# A nanobody interface on Bacteroidales acylphosphatase

A tryptophan on a helix is the most distinctive residue of this site on acylphosphatase from Bacteroidales. Beside the helix runs a strand whose hydrophobic side chains lie between two glutamates. The binder is a 118-residue nanobody (VHH).

Target sequence: MKSVAITVKGRVQGVGYRFFILRHAKELGVKGFVKNLTNGDVYIEATGTPEQIDTLVKHCWSGPISSIVKEVIVEDSPNAHSSLFAIIS

Starting nanobody: EVQLVESGGGVVQPGGSLRLSCAASGFTFSYNAMYWYRQAAGIERELIATINPFGRTDYVDSVKGRFTISRDNSENTMYLQMNSLRAEDTGLYYCARPAAGPDNLGYWGQGTLVTVSS

The two are predicted to dock like this:
Amino acid sequence: MKSVAITVKGRVQGVGYRFFILRHAKELGVKGFVKNLTNGDVYIEATGTPEQIDTLVKHCWSGPISSIVKEVIVEDSPNAHSSLFAIIS
Amino acid sequence: EVQLVESGGGVVQPGGSLRLSCAASGFTFSYNAMYWYRQAAGIERELIATINPFGRTDYVDSVKGRFTISRDNSENTMYLQMNSLRAEDTGLYYCARPAAGPDNLGYWGQGTLVTVSS
């Protein structure tokens, strides 16, 4: 199991990005959350197998059709999650 | 801890070529975009090239067609091939990775010096 913090920059708020991430995280079985930040970024914390996290990161770079993803920044996180993946505020 | 170590700088004649390397450790290189910056004397650091994990690249206009950014995810290494070098390319070249989270401080190497002079 591996935990990561992910920051996504670009045109990523108001374009369905959080719902796109939620859907893929639930399909993968990844635990954690996604939220909008006040600076316009999307922030994710995720816990899963290395393979699940690899796949989630690929989806973060893709984004939904209305989005423009300029950056995905991934760091190891000490915060392990066990709850079903959710959008939070 | 994140470490970025640049190498390959040197002195070269105008029109010459150099290849810079950036060895990365302390993070999952294959997840992250990587950047090259340069800094000439008296000027702020300038972003000159980016590469995402899938090989998509972007360049500032002044280096398009002359510089090529590349990466080898299996070796945790990024490269900058610099061709047709000009005097204005002289400067300290840094590799960089942006930081996550609300304190968006980047991670930087110490830089490698490129001097283009006759």

Residues are numbered sequentially along each chain, not by an antibody scheme. All structures and binding changes come from a model's predictions, not from measurement. Each design adds one mutation to the baseline, the best nanobody so far.

## CDR3 and CDR1 along the strand

With R97N in CDR3, the nanobody is predicted to bind more weakly than the baseline. R97 lies against target E75 and forms a salt bridge with it, whereas the variant cannot be placed with confidence. A short, neutral asparagine probably cannot replace that charge pair.

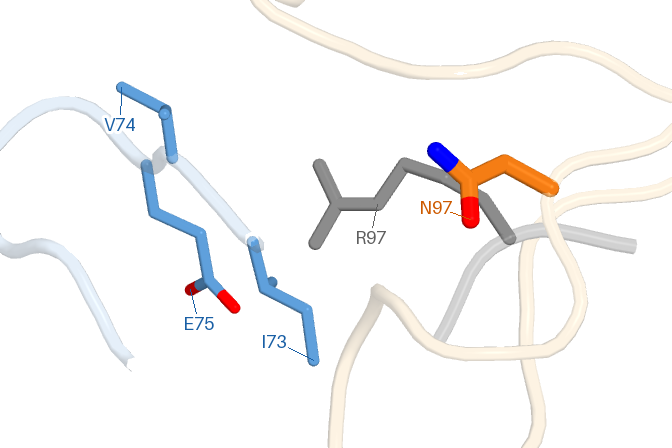
R97N, with the old side chain in gray, the new one in orange and target I73, V74 and E75 in blue. Only one of the repeated predictions is pictured each time, with dashes for its possible hydrogen bonds; the text goes by what most predictions agree on, which may be fewer bonds.

The predicted effect of P98E, next along CDR3, is negative. Proline rests on target I73, and with glutamate no reliable binding mode emerges. An acid may be unwelcome so near target E71.

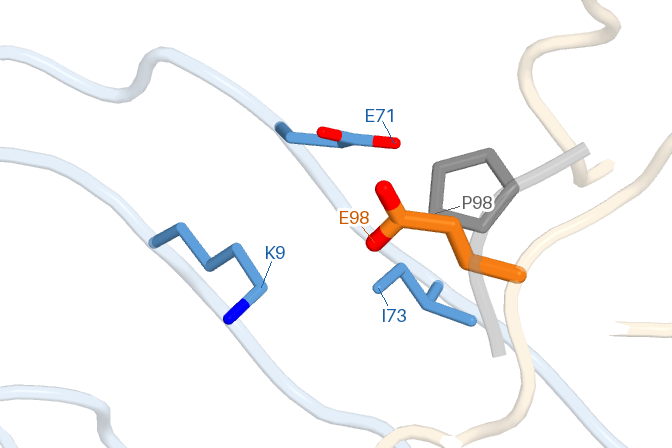
P98E beside target K9, E71 and I73.

When N32T in CDR1 is modeled, the complex is destabilized. N32 hydrogen bonds to the backbone of target V74, while the variant's placement is uncertain. The shorter, branched threonine may be unable to keep that bond.

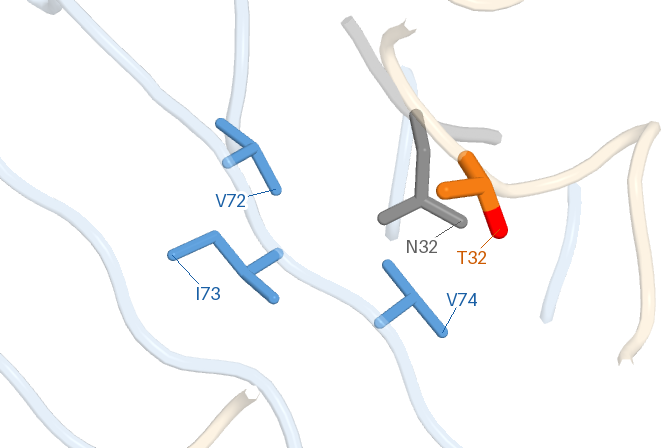
N32T beside target V72, I73 and V74.

If N32F were made, binding would be expected to improve greatly. Phenylalanine trades the backbone hydrogen bond for packing against target I73 and V74, which suggests that covering this hydrophobic patch is worth more. The gain comes even though binder Y31 loses its hydrogen bond to target K2 and its contact with I53, and binder Y35 stops packing against target E71. N32F joins the baseline.

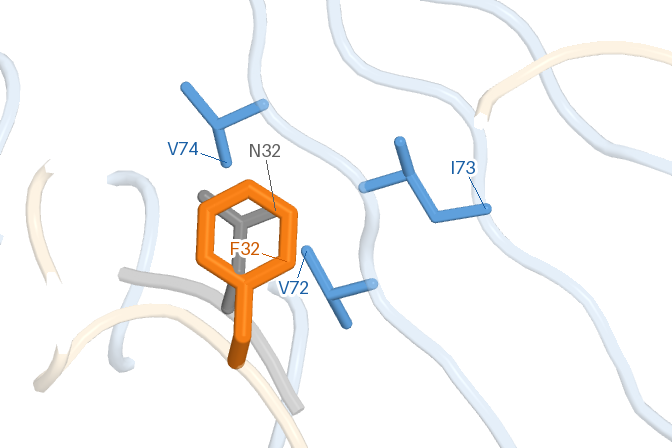
N32F beside target V72, I73 and V74.

## CDR2 and CDR1 against the helix

With P53F in CDR2, binding is expected to fall far below the baseline. Proline sits against target W61, and the variant has no dependable pose. Proline rings stack well on tryptophan, and a larger ring may not fit here.

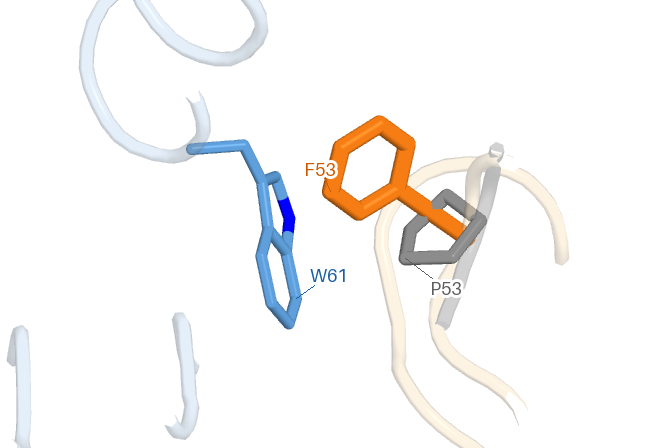
P53F laid onto the earlier design's pose, beside target W61.

The Y31L design, mutated in CDR1, is predicted to bind far more weakly than the baseline. Y31 hydrogen bonds to target D54, packs against D54, V57 and V74, and makes a backbone hydrogen bond to W61. Leucine leaves the docking uncertain, so hydrophobicity alone seems insufficient.

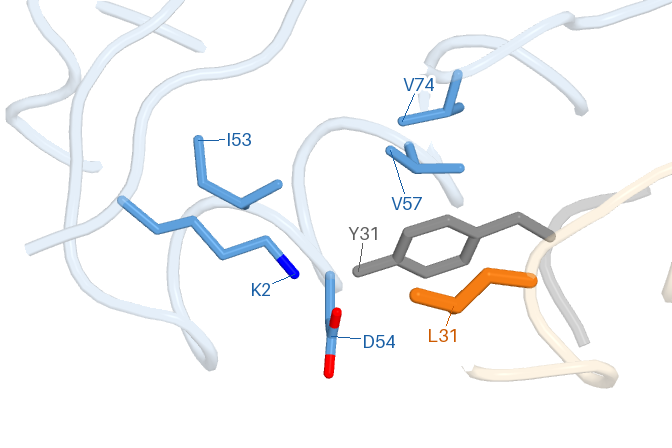
Y31L among target K2, I53, D54, V57 and V74.

The computed effect of Y31D is strongly negative. The tyrosine's contacts give way to an unresolved interface. Aspartate would offer little to the target's valines and could repel its D54.

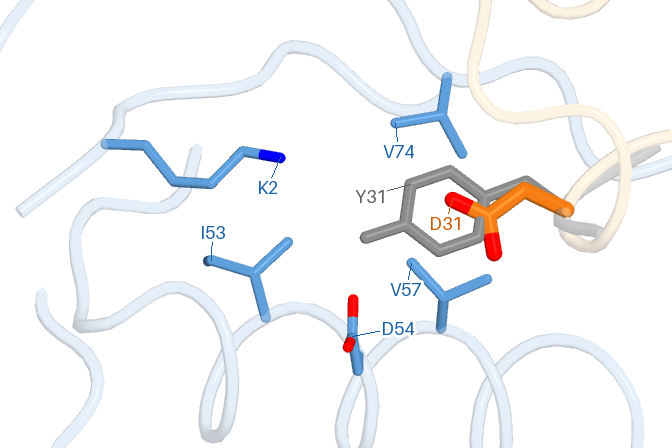
Y31D laid onto the earlier design's pose, among target K2, I53, D54, V57 and V74.

When Y31K is modeled, the complex is greatly destabilized. Lysine could in principle pair with target D54, yet no credible pose results. Since both charges and leucine all fare badly, the likely common cause is loss of the tyrosine's ring and hydroxyl.

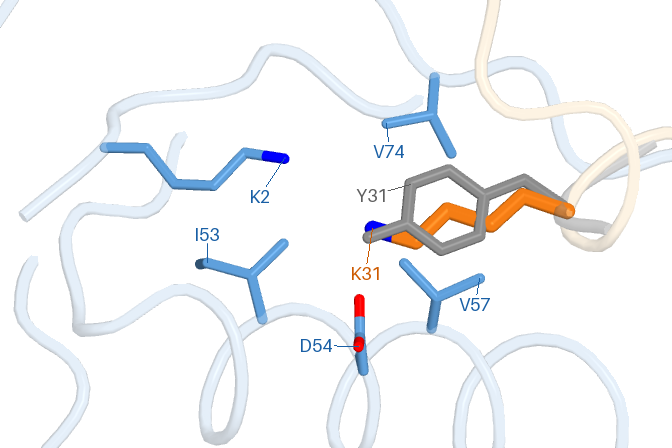
Y31K laid onto the earlier design's pose, among target K2, I53, D54, V57 and V74.

## Around target E71 and W61

If P98R were made, the prediction is that binding would improve. In this baseline, proline touches target E71 and I73. Arginine gives up I73 but stays against E71 and forms a salt bridge with it. Charge complementarity would account for both this gain and the loss with glutamate. P98R is carried forward alongside N32F.

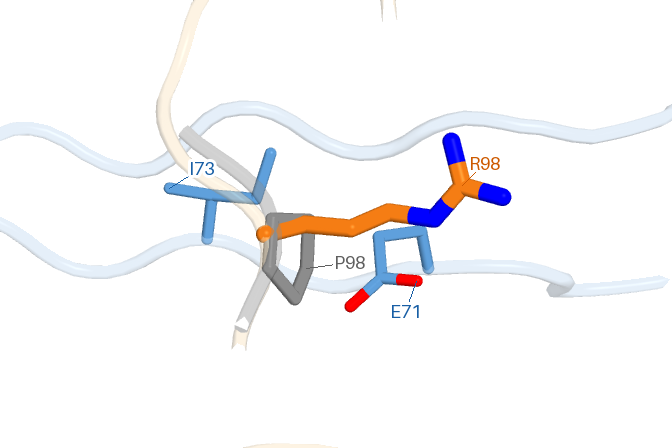
P98R beside target E71 and I73.

With P53N, binding is expected to decrease sharply. The baseline's proline meets target W61, but the variant finds no convincing position. A small polar residue and a large aromatic one both do poorly, which points to proline's own shape or its stiffening of CDR2.

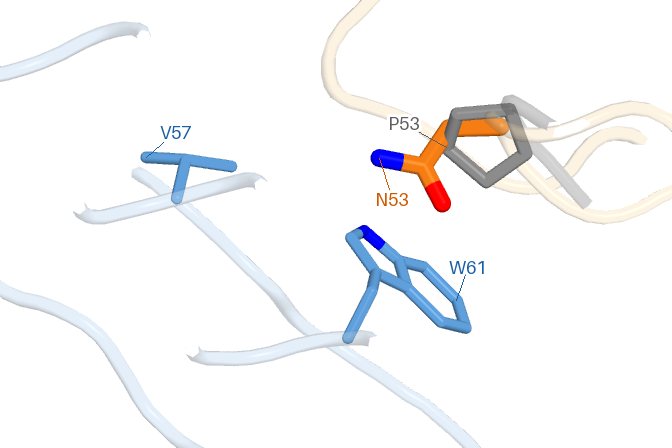
P53N laid onto the earlier design's pose, beside target V57 and W61.

The A33V design, mutated in CDR1, is predicted to bind much more weakly than the baseline. Valine keeps alanine's contact with target W61 and also reaches E71, while binder A100 gains contact with target E75. However, binder N52 comes away from target W61, and binder F54 from target K58. The added bulk appears to push CDR2 off the helix.

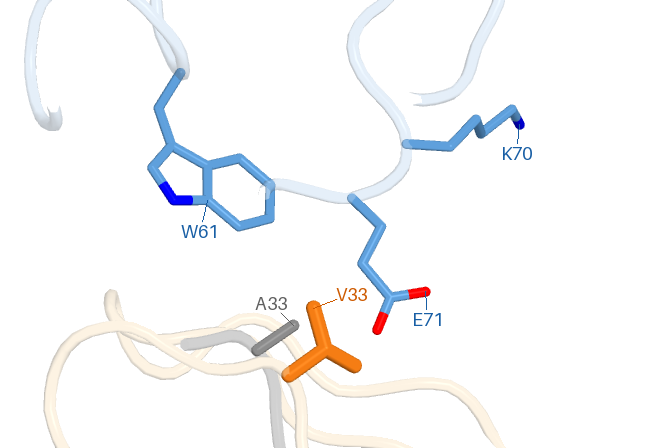
A33V beside target W61, K70 and E71.

The predicted effect of R98F is negative. Phenylalanine still lies against target E71 but cannot form arginine's salt bridge. Packing alone seems a poorer match for this acidic neighbor.

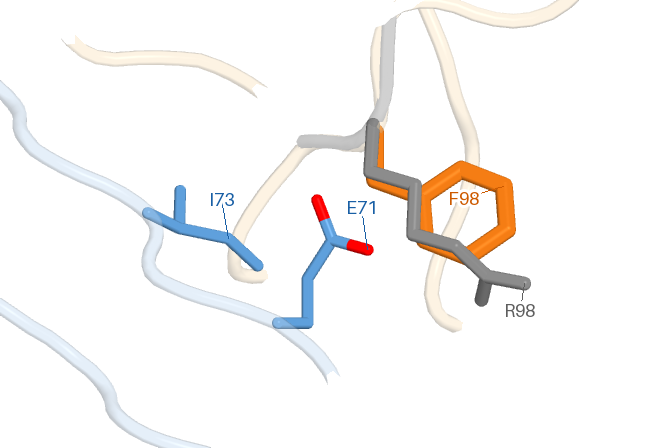
R98F beside target E71 and I73.

## CDR3 and the margins of the interface

When G106F in CDR3 is modeled, the complex is stabilized. Neither glycine nor phenylalanine makes lasting contact with the target, so contacts do not explain the gain. Replacing a flexible glycine might steady the loop. The baseline becomes N32F+P98R+G106F.

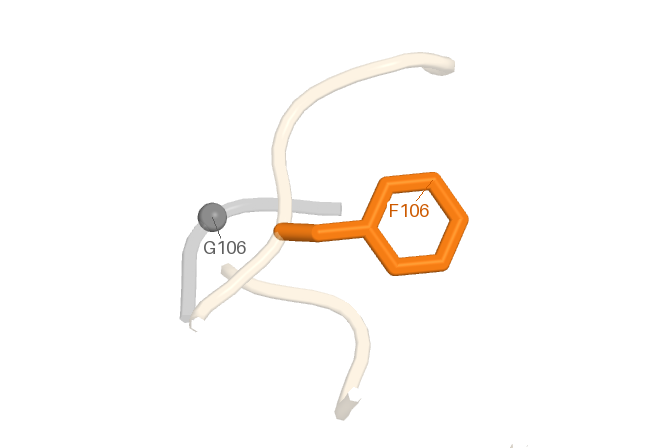
G106F, with no target residue close enough to be drawn.

If R98Y were made, binding would be expected to suffer badly. In the current baseline, R98 packs against target E71 and I73 and lies near the like-charged K9, without its earlier salt bridge. Tyrosine keeps both packing partners, and binder Y31 regains its hydrogen bond to target K2. These contacts leave the loss unexplained, although arginine again outperforms an aromatic residue.

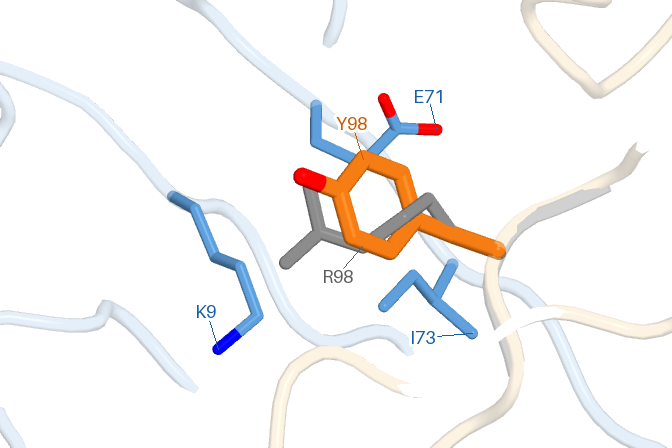
R98Y beside target K9, E71 and I73.

With D58K in the nanobody's CDR2, binding is expected to stay about level with the baseline. Neither side chain consistently reaches the target, which probably explains why reversing the charge matters so little. The mutation is not kept.

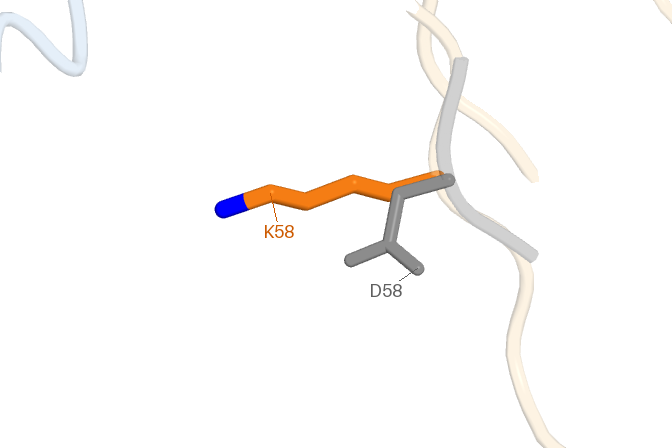
D58K, with no target residue close enough to be drawn.

## CDR1 between helix and strand

Evaluated on the current baseline, Y31L again gives a nanobody predicted to bind far more weakly. Tyrosine still bonds to target D54 and lies against V57 and V74, while the leucine variant cannot be reliably docked. P98R and G106F apparently do not compensate for its removal.

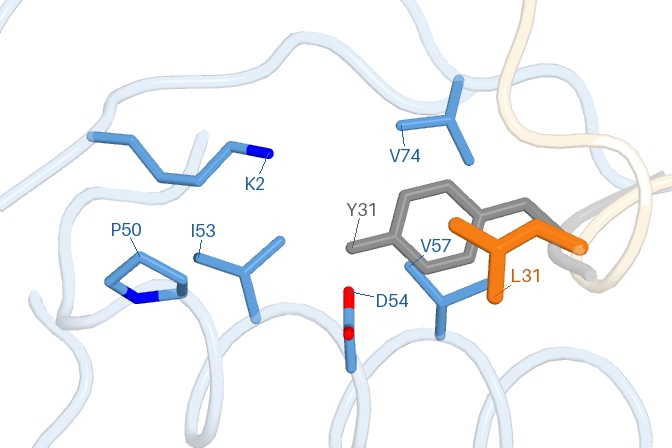
Y31L among target K2, P50, I53, D54, V57 and V74.

The computed effect of Y31V is strongly negative. No well-defined complex replaces the one seen with tyrosine. Valine cannot offer a side-chain hydrogen bond to target D54 and, like the other substitutes, lacks the ring that seems to bridge helix and strand.

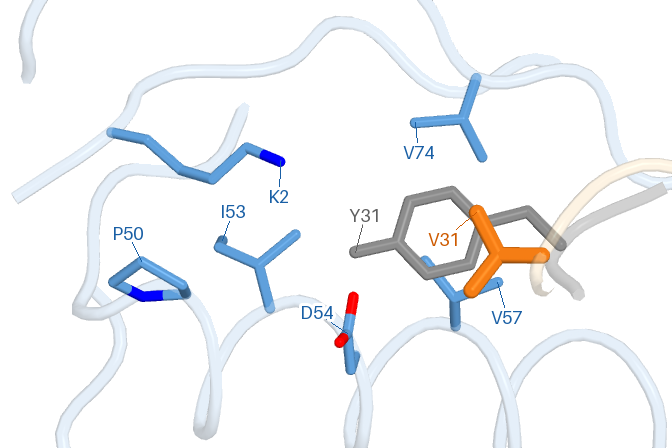
Y31V among target K2, P50, I53, D54, V57 and V74.

## The interface as a whole

The best design is N32F+P98R+G106F. It is predicted to bind far better than the starting nanobody, and its interface is modeled with confidence.

Final nanobody: EVQLVESGGGVVQPGGSLRLSCAASGFTFSYFAMYWYRQAAGIERELIATINPFGRTDYVDSVKGRFTISRDNSENTMYLQMNSLRAEDTGLYYCARRAAGPDNLFYWGQGTLVTVSS

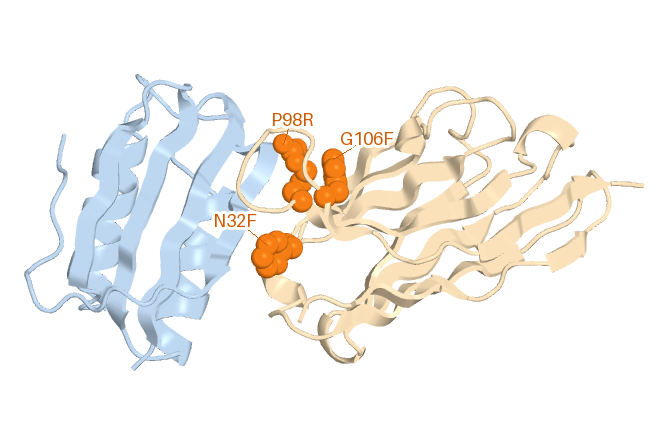
The whole final complex, with the target in pale blue, the binder in pale orange and the side chains that differ from the start as orange spheres.

Against the helix, the predictions favor tyrosine at binder position 31, where it bonds to target D54 and covers V57 and V74. Around target W61 they favor a small alanine at binder position 33 and proline at 53, with the nanobody's N52 and F54 completing the packing.

Along the strand, they favor phenylalanine at binder position 32 over target I73 and V74, and arginines at binder positions 97 and 98 facing target E75 and E71. In the final model, binder Y35 also hydrogen bonds to target E71, and binder D103 forms a salt bridge with target K9, though neither position is varied. Outside the contact surface, phenylalanine is preferred to glycine at binder position 106, and position 58 tolerates either charge.

The nanobody mutations the predictions argue against are aliphatic or charged replacements for Y31, threonine at 32, extra bulk at 33, replacement of P53, loss of the arginine at 97, and an acidic or aromatic residue at 98.